# A helical minibinder against a bulb-type lectin domain

The target was a bulb-type lectin domain-containing protein from Pilimelia terevasa, possibly just one domain of it. The site was a surface of strands bordered by loops, mixing hydrophobic side chains, aspartates and exposed backbone.

Target sequence: MPKGNTLNAGDSIHAVLVGDRDAHFELKMQSDGNLVFRSYLNNGQNYVCWSIGAKGSGARAVYQNDGNFVVYVGNAAKWASDTAGKGGNSVSIDYSDTWYPGTDLWVGDTRINRGCRVP

Starting binder, 91 residues: NKPLTAAEKARVRRAKAELSRGLERQRGYLALAEAGKMSVAEFKRRNKQLREEYARIKRQLRGHAFSPVRDFFTKRLNALNMRYLEWKQAQ

Modelled complex:
Amino acid sequence: MPKGNTLNAGDSIHAVLVGDRDAHFELKMQSDGNLVFRSYLNNGQNYVCWSIGAKGSGARAVYQNDGNFVVYVGNAAKWASDTAGKGGNSVSIDYSDTWYPGTDLWVGDTRINRGCRVP
Amino acid sequence: NKPLTAAEKARVRRAKAELSRGLERQRGYLALAEAGKMSVAEFKRRNKQLREEYARIKRQLRGHAFSPVRDFFTKRLNALNMRYLEWKQAQ
Repeated sequence: MPKGNTLNAGDSIHAVLVGDRDAHFELKMQSDGNLVFRSYLNNGQNYVCWSIGAKGSGARAVYQNDGNFVVYVGNAAKWASDTAGKGGNSVSIDYSDTWYPGTDLWVGDTRINRGCRVP
Repeated sequence: NKPLTAAEKARVRRAKAELSRGLERQRGYLALAEAGKMSVAEFKRRNKQLREEYARIKRQLRGHAFSPVRDFFTKRLNALNMRYLEWKQAQ
């Protein structure tokens, strides 16, 4: 997700890992205002790798041109990655560089969660 | 945002080239699987070898030199993985 873009409530970023078990990885802006990074299998098994906690109904996650990734409810900032000026141009789920299959959550050049594994 | 050194730029170019060759091999294996010329089991075995190769290439990078390679690679790999999943689900 490039700078200047928003995850509205219900929106997500999605990646797939093809392995022994095919797995999905998702960063979702939930309707309760929780921003949740999770893994799941086609059979419904899942694991929450990282989240911010519920911040209120109608929240949106904005990747700002200053490099900060901020969850707003109305005009109120409820959570931020604190990545302003730290470089990079995308919020992304990237395949981990370890021997063990999983993904990392990146805001620009800052890894905010490491090693989200297959459930 | 610190500018890349000449050495860092060279490492980025080499890593992108190596990852691109891996992605082209993966695309070829996927095309064979889609055509019924490679089993899903063999495709997954080759895909695992590529995933390990990708991880080794990415581990050779540090700091902001990694970000251009990560942005390039993640988009392309996810597209191939989604193509596989869509094909498999249609079987």

The binder's second and third helices lay across two patches, one around target V16 and V18, the other around target D94, Y95 and W106. Every structure and binding outcome here came from computation, and none from measurement. Each candidate made two changes to the working design, the best binder so far, and was compared with it.

## Helix 3 along the target strands

We began with T74N and N78D. Binder T74 had hydrogen-bonded to target D94, and binder N78 to target Y95 and the backbone of H14 and V16. Predicted affinity decreased. N74 merely rested against the aspartate, and D78 hardly reached the strand. A carboxylate cannot donate hydrogen bonds, and its charge may have suited the nearby backbone oxygens poorly.

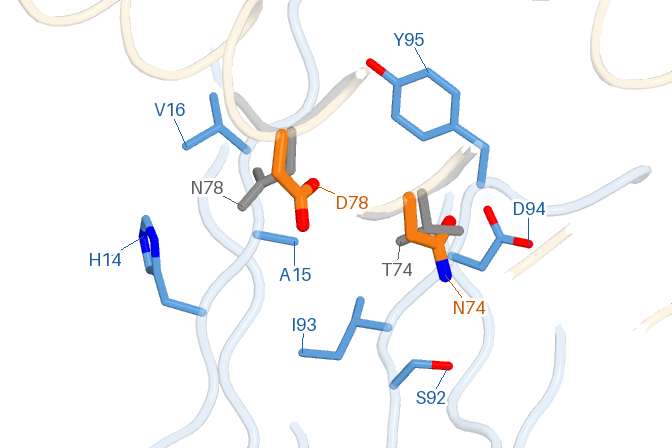
N78D and T74N near target H14, V16, D94 and Y95, with old side chains gray, new ones orange and target residues blue. Only one of the repeated predictions is pictured each time, with dashes for its possible hydrogen bonds; the text follows the consensus of the predictions, so the two can differ.

Next came R70M and L77F. Binder R70 had lain against target D94 and W106, bonding to the G108 backbone and pairing with D109, while binder L77 touched target Y95. Predicted affinity fell sharply. The binder shifted, and neither new side chain kept a stable contact. Two anchors had gone together, so the blame could not be divided.

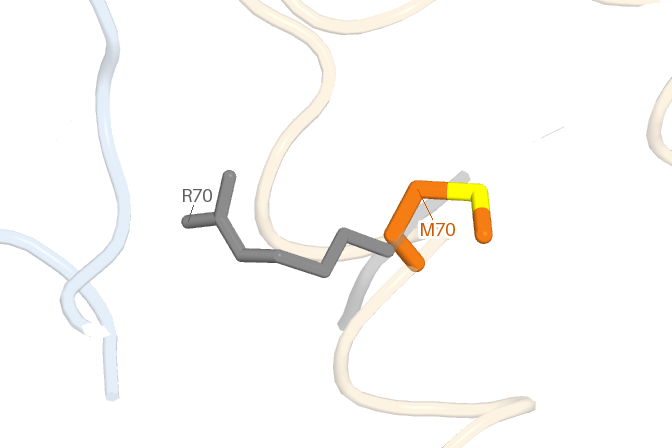
R70M, with the old binder overlaid on the new pose and no target residue near enough to draw.

## The V18 and W106 patches

K44H and L85G replaced a lysine that reached target V18, G19 and D22 and a leucine that covered target V16. This candidate came out far behind in the prediction, with no reliable binding pose. Glycine offers no side chain for packing and tends to loosen helices, which may have compounded the shorter reach of histidine.

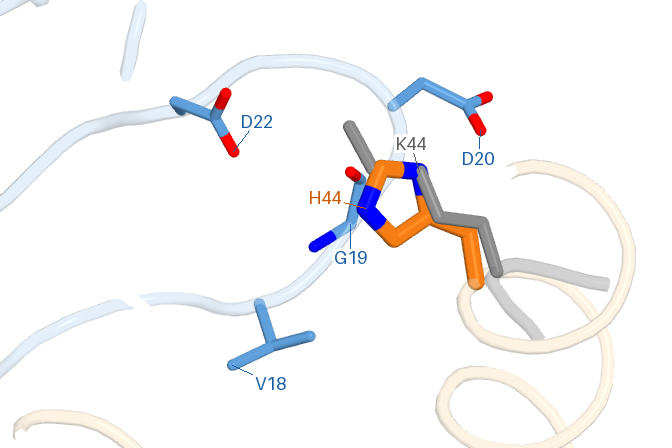
K44H beside target V18, G19, D20 and D22.

F43Y and F66W altered two aromatics, the first grazing target V18, the second resting on target W106. Predicted affinity was essentially unchanged. Y43 stayed peripheral, and W66 traded its packing for a hydrogen bond to target D94, apparently an even exchange.

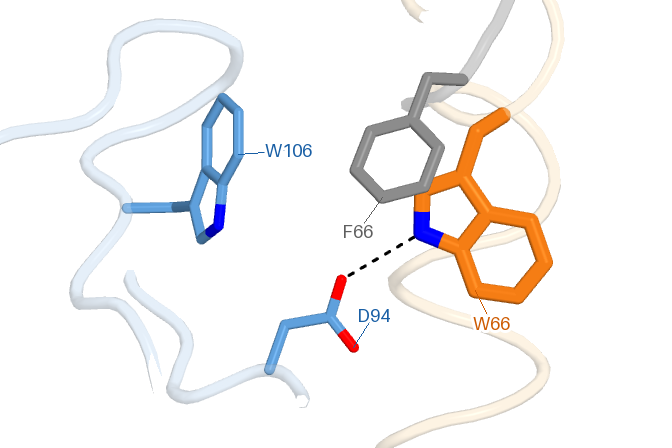
F66W with target D94 and W106.

F43L came with K88V, at a lysine that had formed a salt bridge with target D22. The predicted effect was negative. Neither replacement held a contact, and binder K44 lost its own bridge to D22, so this acidic edge may have been left short of partners.

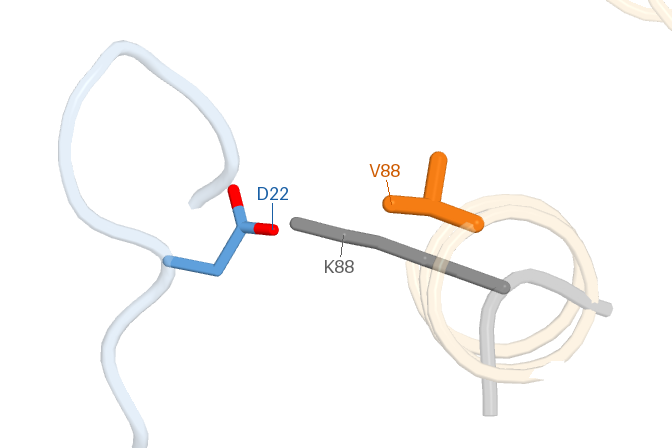
K88V near target D22.

## The binder's loop and its flanking helices

R62K and H64R lay in the loop between helices 2 and 3. Binder R62 had no lasting contact, and H64 only brushed target D109. Predicted affinity rose, and this became the working design. Neither new residue engaged the target steadily, so the contacts did not explain the gain.

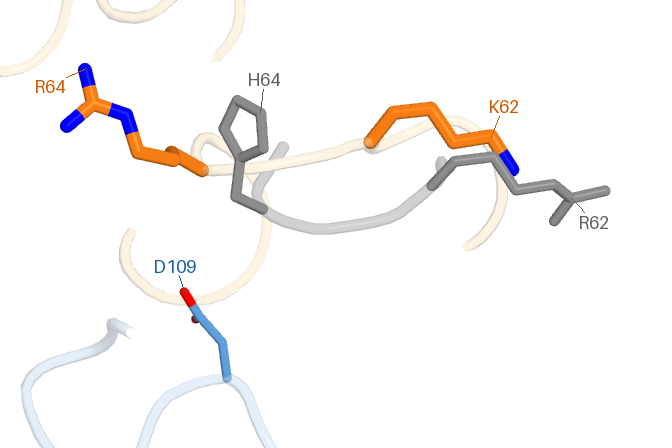
H64R and R62K, with target D109.

F66H and R70H followed. Both old residues had leaned on target W106, and the arginine now also bonded to target S90 and the G108 backbone. The candidate came out level in the prediction. Both histidines still met W106, and H70 also touched target D94, suggesting that packing here could suffice without the arginine's hydrogen bonds.

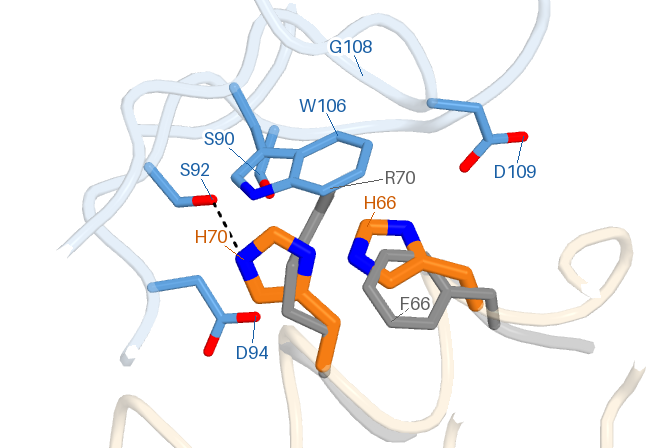
R70H and F66H among target S90, D94, W106 and G108.

In helix 2, K58L replaced a lysine bound to target D94 and the Y95 backbone, and R59Q an arginine resting on target D97. Predicted affinity decreased greatly. L58 touched Y95 and Q59 still met D97, but the binder moved. Losing the salt bridge was a plausible cause, as was removing two positive charges beside aspartates.

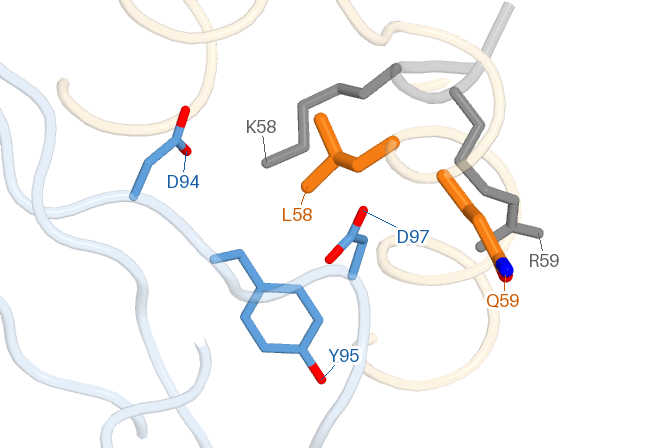
K58L and R59Q beside target D94, Y95 and D97.

K44Q and R70I revisited the lysine at target V18, G19 and D22 and the arginine over target D94 and W106. Predicted affinity held steady. Q44 preserved the hydrogen bond to the G19 backbone, and I70 preserved the packing. Neither charge seemed essential.

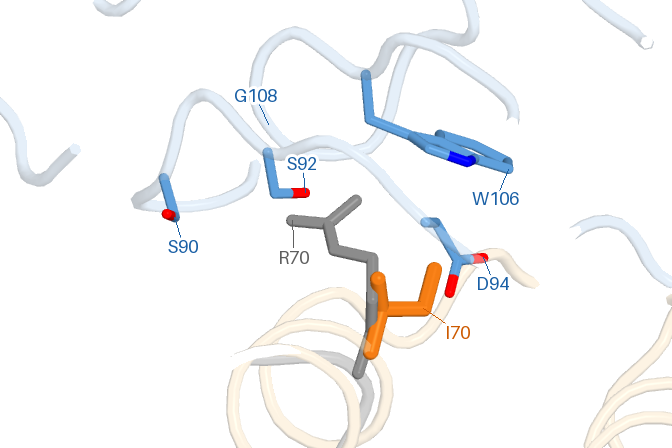
R70I near target S90, D94, W106 and G108.

## Around target V18 and Y95

N81K and Y84H changed neighbors on helix 3. Both had touched target V18, and the asparagine also bonded to target Y95 and the V16 backbone. The predicted effect was strongly negative, and no dependable pose emerged. Perhaps a long, charged lysine and a smaller, polar ring fitted badly against the valines.

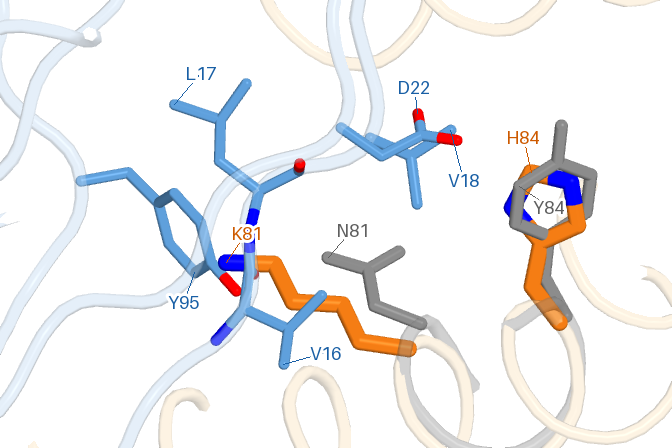
N81K and Y84H overlaid on the earlier pose, near target V16, V18 and Y95.

Then came R59K, at the contact with target D97, and Y84E, at the contact with target V18. Predicted affinity fell steeply. Both contacts vanished as the binder shifted. Glutamate was the likelier culprit, since it makes a poor cover for valine and could be repelled by nearby target D22.

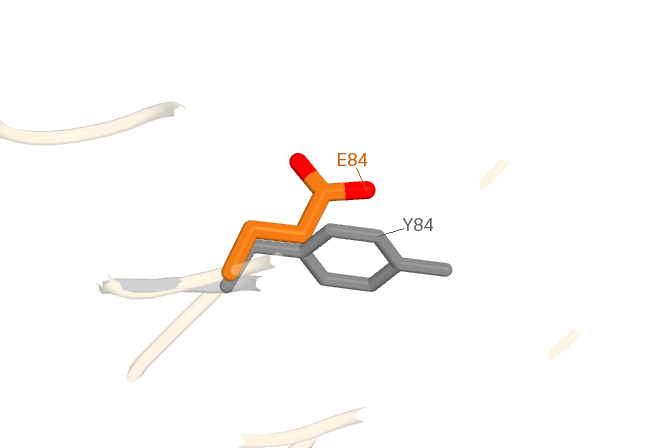
Y84E, with the old binder overlaid on the new pose and no target residue within drawing range.

E24K changed a helix 1 residue with no stable target contact, and L77Y the leucine against target Y95. This candidate came out ahead in the prediction and became the working design. Y77 kept the contact with Y95, binder Y54 gained a hydrogen bond and packing with target D94, and K24 stayed out of contact.

The tyrosine pairing may have helped, as may a more positive binder facing an acidic site. Since phenylalanine at 77 had lost contact when paired with R70M, an aromatic ring alone was no guarantee.

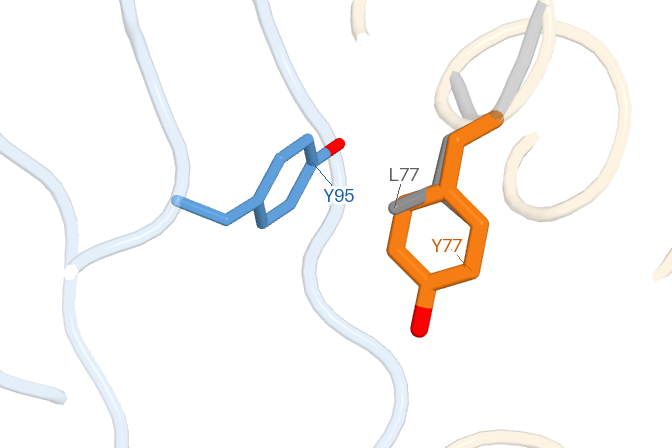
L77Y against target Y95.

T74D and Y84F altered the threonine now lying on target D94 and Y95 and the tyrosine on target V18. The predicted effect was neutral, even though D74 placed a like charge beside D94. F84 still covered V18, which suggested that the ring mattered more than its hydroxyl.

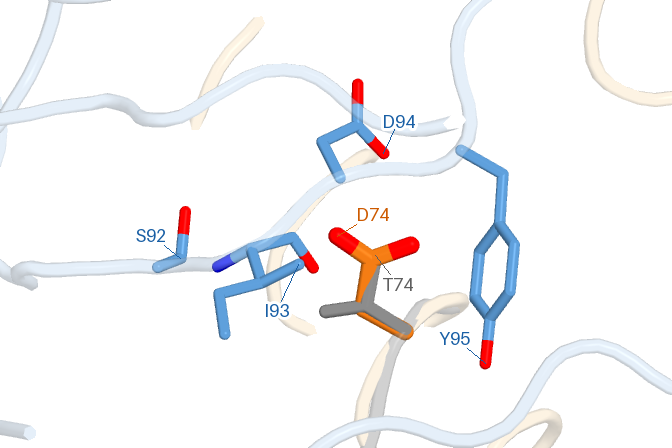
T74D beside target S92, I93, D94 and Y95.

## The binder's N terminus and the two patches

N1D changed a residue that skimmed target K3, N65 and G87, while Y84N replaced the ring on target V18. Predicted affinity decreased markedly. D1 made no steady contact, and although N84 still touched V18, binder K44 lost its hold on target V18, G19 and D22. The large ring may have supported that whole corner.

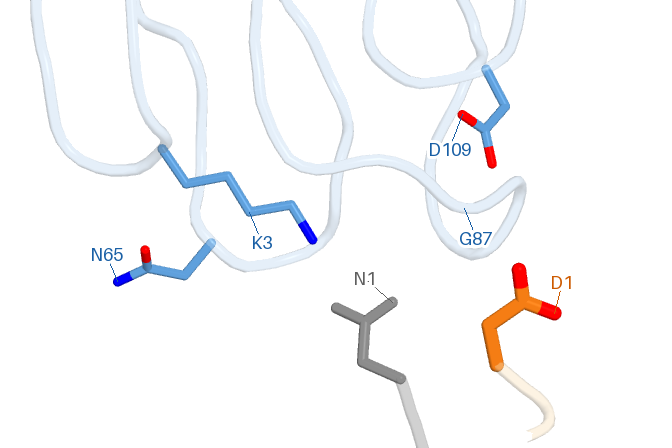
N1D with target K3, N65, G87 and D109.

K58R and Y77V targeted the lysine bound to target D94 and the Y95 backbone, and the tyrosine against Y95. The candidate came out behind in the prediction. R58 kept the salt bridge without the backbone bond, V77 still touched Y95, and binder Y54 let go of D94. Charge alone, it seemed, did not preserve this cluster.

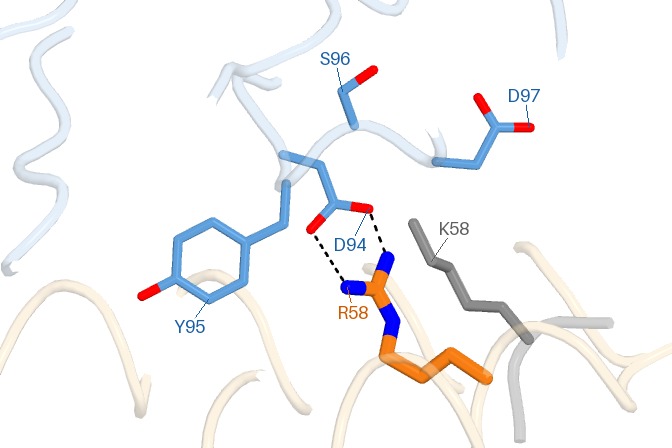
K58R near target D94, Y95, S96 and D97.

N1D, at the lightly touching terminus, returned alongside Y54L, at the tyrosine bonded to target D94. Predicted affinity fell a long way. D1 formed a salt bridge with target K3, but L54 scarcely reached D94, and binder F66 and T74 lost packing. The missing tyrosine was a plausible cause, though N1D had now featured in two large losses.

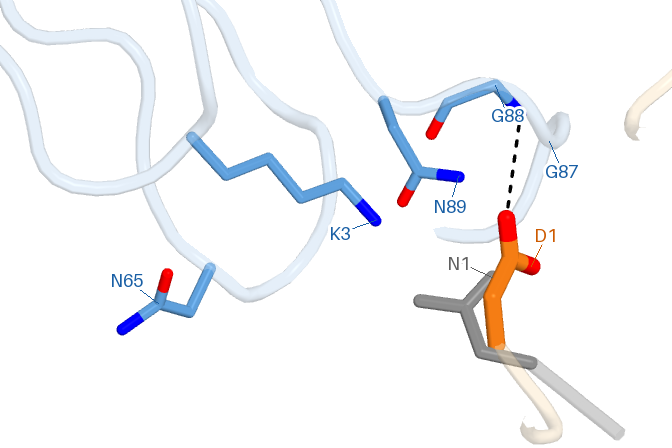
N1D with target K3, N65, G87, G88 and N89.

## Helix 3 from target W106 to V16

R70Q replaced the arginine spanning target S90, S92, D94, W106 and G108, and L85W the leucine on target V16 and D22. The predicted effect was negative. W85 spread onto target A23, H24 and N42, while Q70 bonded to D94 but left W106. Like methionine, and unlike histidine or isoleucine, glutamine had abandoned that ring, which may have outweighed the added contacts.

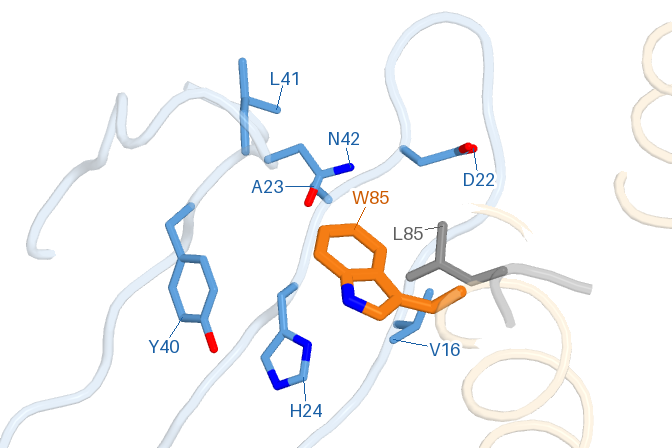
L85W among target V16, D22, A23, H24 and N42.

N78Y and N81G removed two asparagines that bonded to the target backbone, the first at H14 and V16, the second at V16. Predicted affinity stayed about the same. Y78 lay along target H14, A15 and V16, while G81 hardly made contact. Broad packing may have made up for the lost bonds, something aspartate at 78 had not offered.

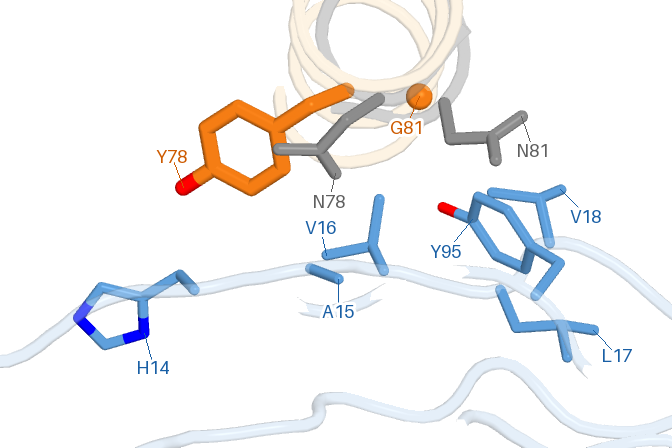
N78Y and N81G along target H14 to V18, with Y95.

## The whole interface

The best design carried E24K, R62K, H64R and L77Y, and its predicted affinity was far above that of the start, with a confidently modelled interface.

Final sequence: NKPLTAAEKARVRRAKAELSRGLKRQRGYLALAEAGKMSVAEFKRRNKQLREEYARIKRQLKGRAFSPVRDFFTKRYNALNMRYLEWKQAQ

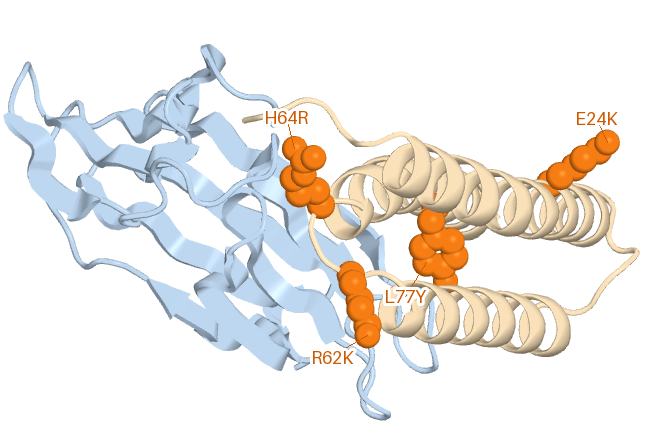
The final complex, target pale blue and binder pale orange, with side chains that differ from the start as orange spheres.

Because changes came in pairs, lessons about single positions remain inferences. Around target D94 and Y95, the predictions favor a binder with lysine at 58 and tyrosines at 54 and 77. At target W106, they favor side chains at 66 and 70 that maintain packing, with arginine, histidine or isoleucine all acceptable at 70.

Along target V16 and V18, they favor tyrosine or phenylalanine at binder position 84, leucine at 85, and lysine or glutamine at 44 to reach the target G19 backbone. Asparagines at 78 and 81 suit the exposed strand, though tyrosine with glycine did about as well.

The predictions argue against smaller polar or acidic residues at 84, glycine at 85, lysine at 81, aspartate at 1 or 78, and stripping positive charge from 58, 59 or 88. Extra contacts did not by themselves raise predicted affinity when the existing anchors slipped.